Interviewer: The target is a TFIIB-type zinc ribbon-containing protein from Halobacteria: MRIRGERECSDCGQRWSYYETGSVSCPACGSLRSTGVGEREQHTADPIELDLTRARELAGEDRWEEAIDEAVERCGEYVRRQGFVRGGELLAFNDTYLAAAELRAVARASERRPGIGLGSGATGVGVGPEAGSGTETKTGSSIGADDAEEIYLLALLRGADIGERPSTDVVPAIDAVRAARALAYASAVREYRREASAYLDDHPDPTATTVLGSIAEHTKRVQALDGNADVGTVETLVAATKDVGRAIRENEEGALATARDRLDRLSVL

The starting binder is a nanobody: QLQLVESGGGLVQAGGSMRLSCAASRNIAYNKVGWHRQAPGKQRELVAKINLFGTDYADSVKGRFTISRDNTKNTVYLQMNSLKVEDTAVYYCAAGRMMSSTAYWGQGTQVTVSS

Co-folded model of the target and the binder:
């Protein structure tokens, strides 16, 4: 979509940028009457920030269910409103967007799984002996996986709003969680590729267009497999998307070649 | 599987200070940890708690007690200042997962405040 985001107030003459503020009203006088002063530019990015402070406060009070509900709501709003083109400029494919998409998806997947106590007893001040006979059932992985899943959610809650994604080494070995993560990242990649391609309509780059086509094919494959892709494959796709985005933004041949090499390694699957 | 060992208790005069330690057998950075106490003839009560995102205190100890954590030592502390005779109790450390009401408990350490 194209708009004249540089504005001038018709009542007081104040100028401001809609691209940066998201405001249709004059910051000086509050008038809703303004004129565009410049070229129409592609614009999809609201000036929205992810803020998980309230969710973390709730978690600190042992109100775990409310904390997760708050985090999911904030992340969903952020992902829905965060675009990748601001005033004719392609933005970076950033880790805050990825972390927000992941936190929402993993939290929802964890709520649907039996054996993770998201909906139970969130007081945290309970006094009672653990009935800790310690008898692990032979599936073994479900006890360790439950701990790892909780730690993973806590790590995302701690740092998603500053773009801190947990190491791939600690992604829980739980099919439902890994699939939710893979689908969240595939969706994020799909959105970035779509907007980057639209950006290239005004900034032709045939090599970048070809690489974005390859990204689209791999993304569709992850989605067709319902997120059944290993963590390394998904991370490679994300890394290639970041590299192509940087190549487009900075006209950097090295990043484009790196993205192509990453994608070539995925094609043997 | 998680073991907790309290230390630092003993006899102290009213108005004095004491620091309790709770050493864990493994990493507890992502756990909630609480100090509880039980005076003779009374029910066990929460004194202070800490998790990844915050701390909280019982009203009776606010401003006098401070809970803290050293993750490099897998240890949680309770600094107790301006001690009163009514603080006399066995103090227990408890830890558990954030999303569980089940906790592992230490054996307790006696704190006796004399006037």

Numbering runs sequentially along each chain, without an antibody scheme. Where do they meet?

Designer: The target offers nonpolar Ala59, Trp64, Ile151, Leu154 and Leu157, alongside acidic Asp62, Asp147, Glu149 and Glu150 and basic Arg56 and Arg158. The binder approaches with Tyr30 in CDR1, Phe53 in CDR2, and Arg97, Met98 and Met99 in CDR3. All structures and outcomes here are computed, not measured.

Interviewer: The first candidate is F53Q/M98R. Is its binding stronger or weaker?

Designer: Far weaker, by prediction. Binder Phe53 rests against target Arg56, Ala59, Leu154, Leu157 and Arg158, and binder Met98 against target Trp64 and Leu154. Polar replacements probably suit these surfaces poorly, but no reliable pose emerges, and neither mutation can be blamed alone.

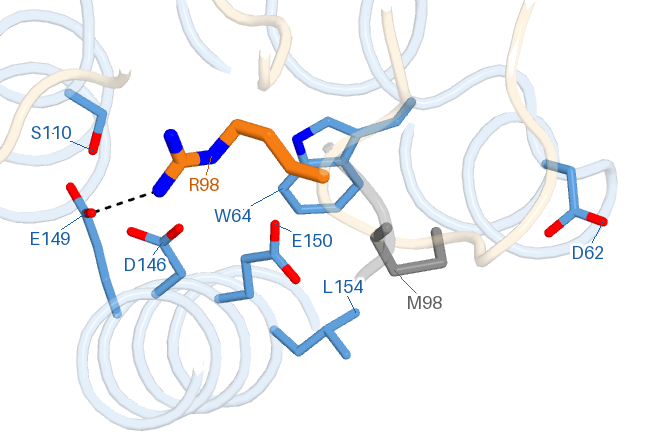
M98R near target Trp64, Glu150 and Leu154, with the old side chain gray, the new one orange and target residues blue. In every panel, a dashed line is a polar contact in that particular model; a bond that most other predictions lack is treated as absent in the text.

Interviewer: Is Y30I/K32H going to bind worse?

Designer: Yes, it is predicted to be much worse. Binder Tyr30 touches target Ile151 and Leu154, whereas isoleucine reaches only Ile151. The pose moves and binder His32 hydrogen-bonds to target Asp62, which may not repay the lost ring.

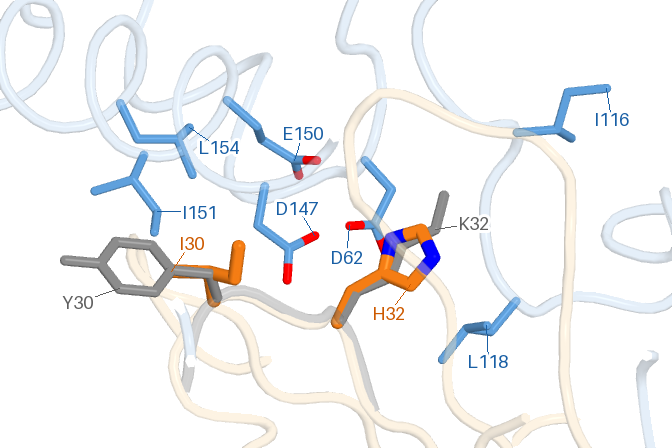
Y30I/K32H near target Asp62, Ile151 and Leu154, with the old binder laid onto the new pose.

Interviewer: Does S101Q make a better binder?

Designer: No, it is modelled as about equal. Binder Ser101 has no lasting contact, and glutamine only grazes target Thr123. The starting design remains the running best.

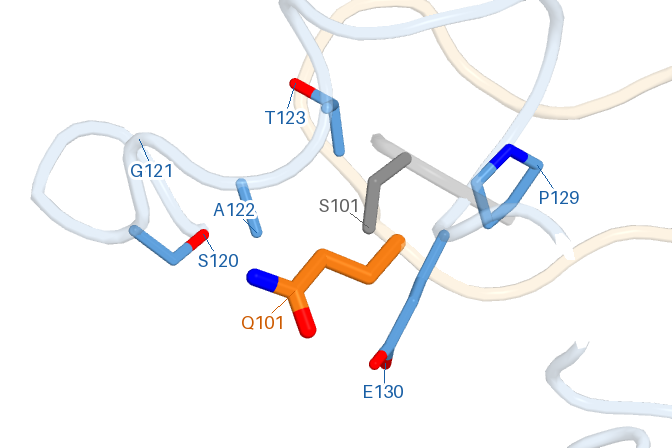
S101Q near target Thr123 and Pro129.

Interviewer: What does M99R do to the interaction?

Designer: It tightens the predicted interaction and becomes the running best. Arginine keeps methionine's contact with target Trp64 and backbone hydrogen bond to Glu150, but gives up packing against Ile116 and Glu150. As the pose adjusts, binder Tyr30 hydrogen-bonds to target Arg158 and binder Met98 settles against target Glu150. A positive charge plausibly suits this acidic neighbourhood.

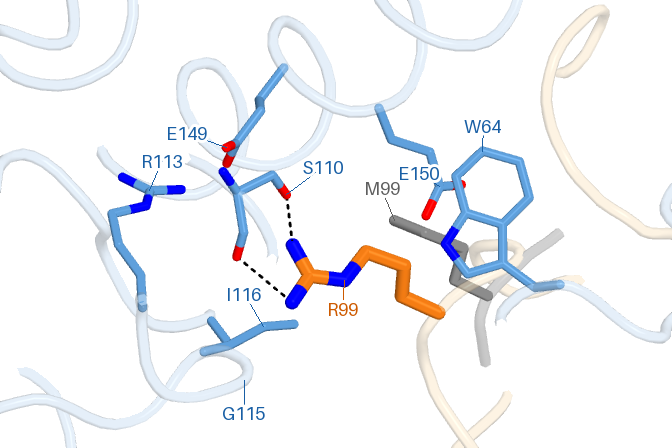
M99R near target Trp64, Ile116, Glu149 and Glu150.

Interviewer: Is M98L/Y104N harmful or helpful?

Designer: Harmful, the prediction suggests. Binder Leu98 retains target Trp64, Leu154 and the backbone bond to Glu150, but loses methionine's packing against that glutamate. Binder position 104 has no stable contact either way. Branched leucine may fit less well, though either mutation could be responsible.

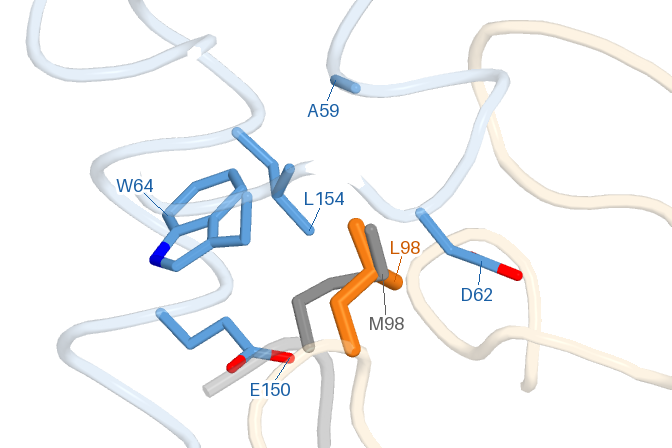
M98L near target Trp64, Glu150 and Leu154.

Interviewer: Pick the word for binding with K32L: stronger or weaker?

Designer: Weaker, as modelled. In the running best, binder Lys32 forms a salt bridge with target Asp62. Leucine touches target Asp62 and Val125 but cannot pair charges, and new contacts elsewhere apparently fail to compensate.

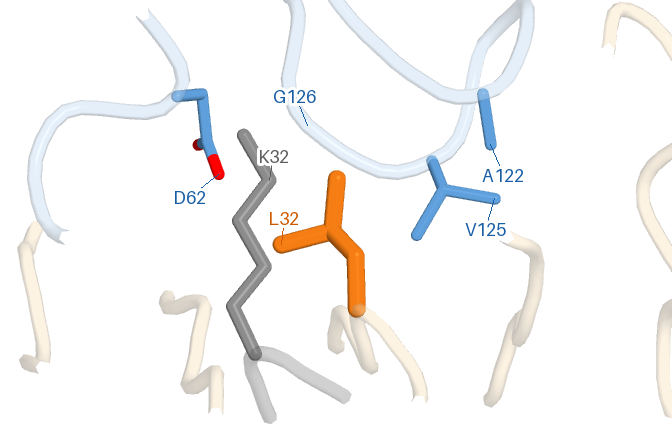
K32L near target Asp62 and Val125.

Interviewer: Will A29E/Y30F bind the target worse?

Designer: No, it is expected to bind better, and both mutations carry forward. Binder Ala29 has no steady partner, while Glu29 forms a salt bridge with target Arg158. Binder Phe30 gives up tyrosine's hydrogen bond to that arginine but lies against it and target Ala155, keeping Ile151 and Leu154. Binder Arg99 also gains a salt bridge to target Glu149. Charge pairing and broader packing may both contribute.

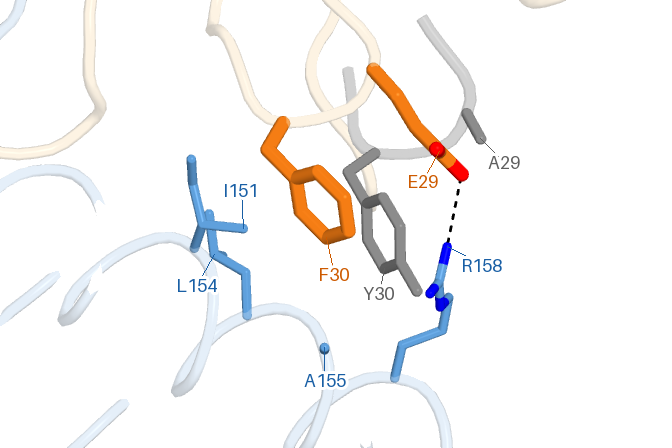
A29E/Y30F near target Ile151, Leu154, Ala155 and Arg158.

Interviewer: Does M98H/T102G improve the binder?

Designer: Yes, predicted binding improves, making this the running best. Binder His98 preserves methionine's contacts and adds packing and a hydrogen bond with target Asp62, so its ring seems suited to a boundary between nonpolar and acidic surfaces. Binder position 102 merely goes from brushing target Thr137 to brushing Ile143. Salt bridges from binder Lys49 to target Asp62 and binder Arg99 to target Glu150 are lost. The credit belongs to the two mutations together.

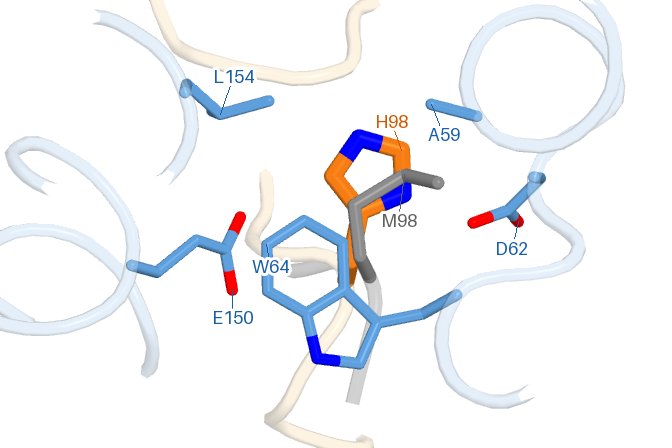
M98H near target Asp62, Trp64, Glu150 and Leu154.

Interviewer: Say what F53Y does to the interaction.

Designer: It loosens it greatly in the prediction. Tyrosine keeps phenylalanine's partners and adds hydrogen bonds to the backbone of target Leu154 and Arg158, while the pose moves and binder Leu52 loses target Arg158. These contacts hardly explain so large a drop; perhaps burying the hydroxyl is costly.

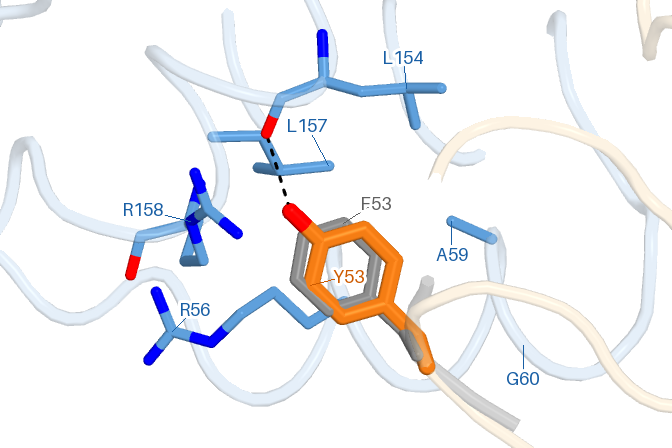
F53Y near target Arg56, Ala59, Leu154, Leu157 and Arg158.

Interviewer: Does H98M/R99M harm or help?

Designer: It harms predicted binding badly. The restored methionines still touch target Trp64 and Leu154. However, binder His98's hydrogen bond to target Asp62 disappears, as do the salt bridges binder Arg99 now makes with target Asp147 and Glu149. Binder Lys32 also loses target Asp62. Nonpolar packing seems a poor substitute for engaging these acids.

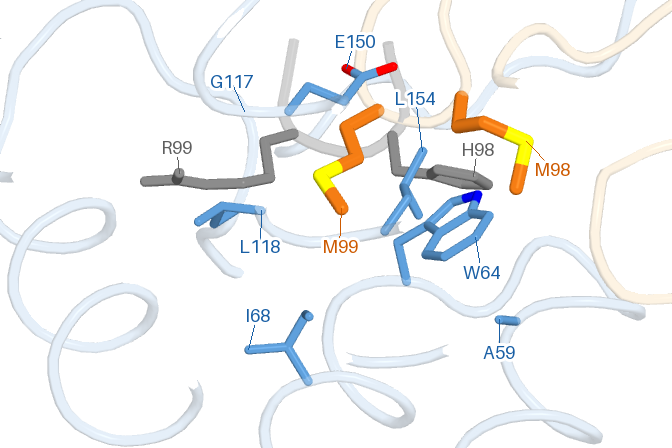
H98M/R99M near target Trp64, Leu118, Glu150 and Leu154.

Interviewer: Is N51T/R97N going to bind worse?

Designer: Yes, worse, as computed. Binder Asn51 hydrogen-bonds to the backbone of target Ala59 and Gly60, which threonine scarcely reaches. Binder Arg97 bonds to the backbone of target Gly144 and lies along Asp147, Glu150 and Ile151. Asparagine bonds to the backbone of target Ala145 instead and packs only against Glu150. Shorter reach may matter at both positions.

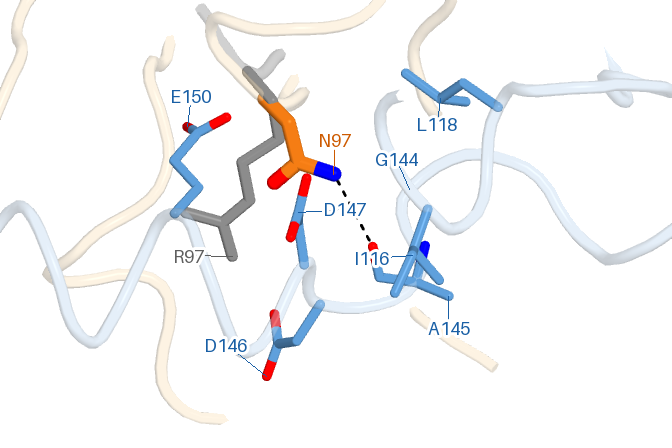
R97N near target Gly144, Ala145, Asp147 and Glu150.

Interviewer: Does K32R make it a better binder?

Designer: No, the prediction is about level, so lysine stays. Arginine touches target Asp62 without the salt bridge, and binder His98 loses its hydrogen bond there. Binder Lys49 and Asn51 engage that aspartate instead, possibly balancing the loss.

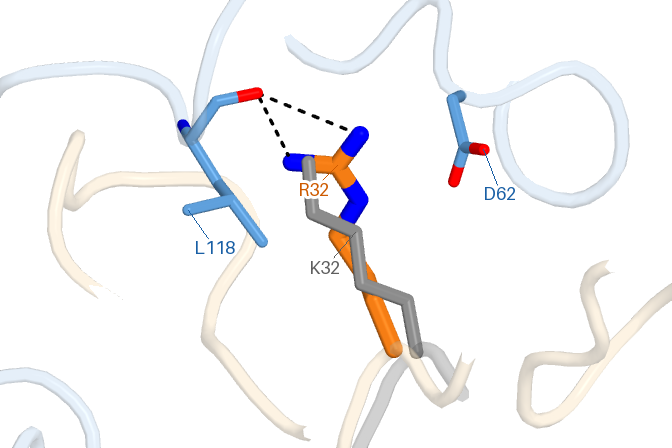
K32R near target Asp62 and Leu118.

Interviewer: How does G102Y/A103S affect the interaction?

Designer: It loosens the modelled interaction. Binder Gly102 and Ala103 skim target Ile143, and their replacements find no stable partner. Binder Lys32 and His98 lose packing against target Asp62, and binder Arg99 against target Glu150, suggesting an indirect cost through the pose.

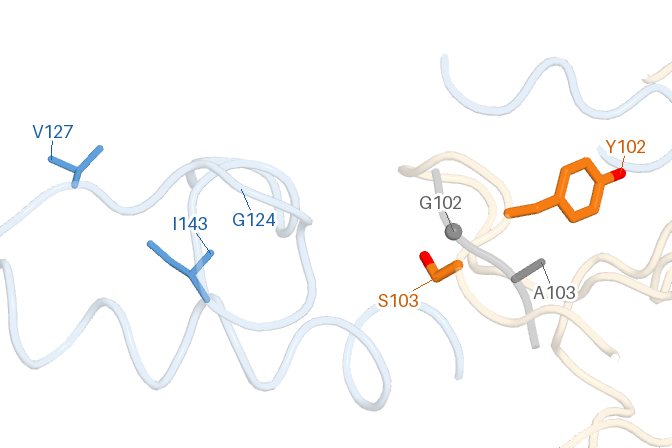
G102Y/A103S near target Gly124, Val127 and Ile143.

Interviewer: Is R26I/R99Y harmful or helpful?

Designer: Harmful, going by the prediction. Binder Tyr99 keeps target Trp64 and Glu150 but lacks arginine's salt bridges to Asp147 and Glu149. Binder position 26 loses only a faint touch on target Ala145. The missing bridges are the likelier cause, though this candidate cannot separate the mutations.

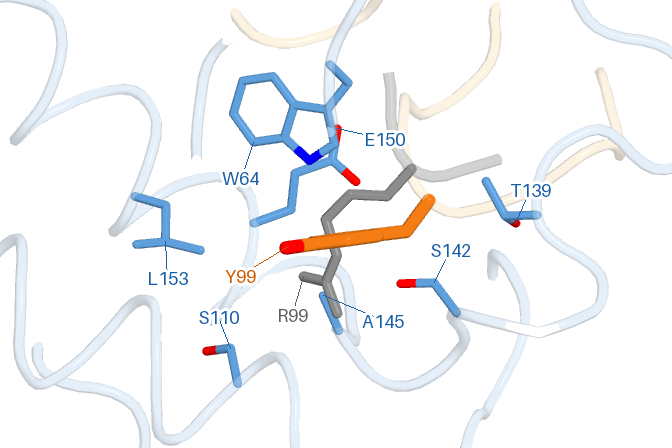
R99Y near target Trp64 and Glu150.

Interviewer: Stronger or weaker with F53M/G54H?

Designer: Predicted binding is much weaker. Binder Met53 holds none of phenylalanine's contacts, while binder His54 leans on target Gly60, which glycine only brushes. Binder Leu52 loses target Arg158, and binder His98 loses target Asp62. Removing the ring, adding bulk beside it, or both may unseat the loop.

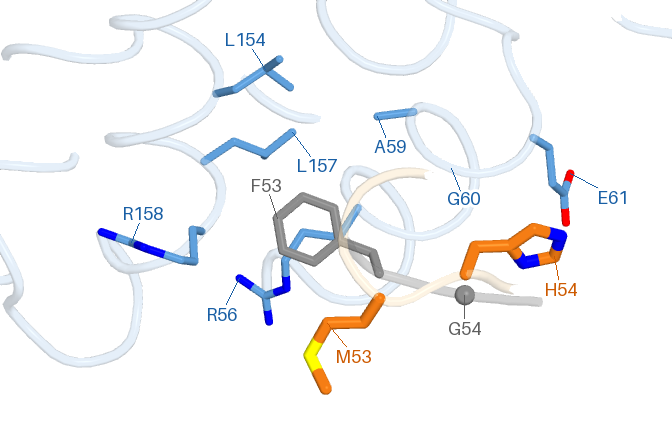
F53M/G54H near target Ala59, Gly60, Leu154 and Arg158.

Interviewer: Will G102W bind worse?

Designer: Yes, it is expected to. Tryptophan loses glycine's light touch on target Ile143 and finds no lasting contact. Binder Lys32 loses packing against target Asp62, and binder Arg99 against target Glu150. This echoes the tyrosine candidate, suggesting that a large ring here disturbs how the loop sits.

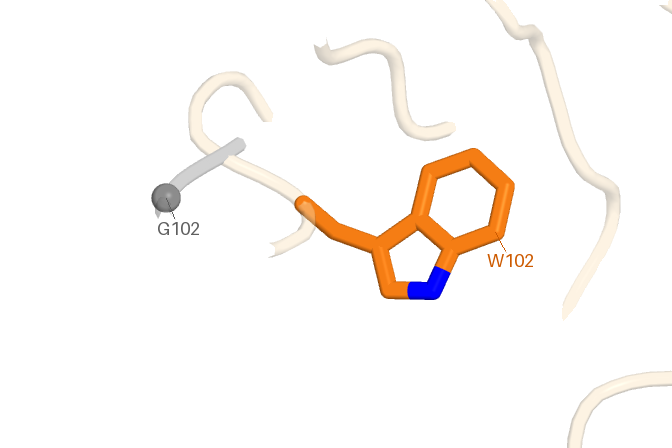
G102W with the old binder laid onto the new pose and no target residue close enough to draw.

Interviewer: Which design is best overall?

Designer: The one carrying A29E/Y30F/M98H/M99R/T102G, which has a confidently modelled interface and is predicted to bind far better than the start: QLQLVESGGGLVQAGGSMRLSCAASRNIEFNKVGWHRQAPGKQRELVAKINLFGTDYADSVKGRFTISRDNTKNTVYLQMNSLKVEDTAVYYCAAGRHRSSGAYWGQGTQVTVSS

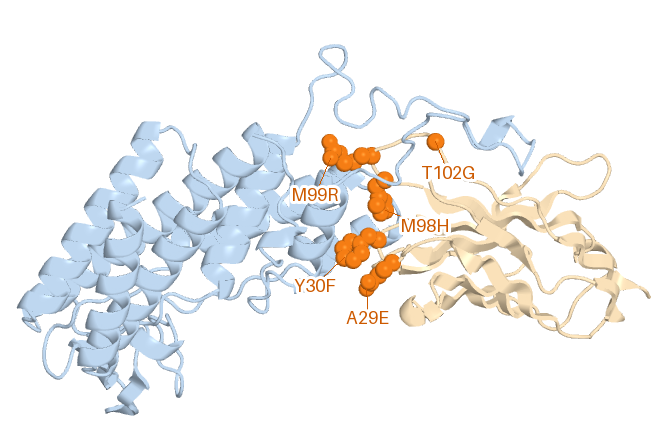
The final complex, with the target pale blue, the binder pale orange and side chains that differ from the start as orange spheres.

Interviewer: What does this target want from a binder?

Designer: The predictions favor nonpolar rings flanked by complementary charges. Binder Phe53 and Phe30 cover the surface around target Leu154, with binder Glu29 pairing with target Arg158. Binder His98 and Arg99 both rest on target Trp64 while reaching its acidic neighbours: Asp62 for the histidine, Asp147 and Glu149 for the arginine. The predictions also favor a positive side chain at binder position 32, and keeping binder Asn51 and Arg97 to bond with the target backbone.

They disfavor even an added hydroxyl on binder Phe53, uncharged replacements at 32 or 99, and large rings at 102. Preferences drawn from paired mutations are less certain, and extra hydrogen bonds alone do not ensure better predicted binding.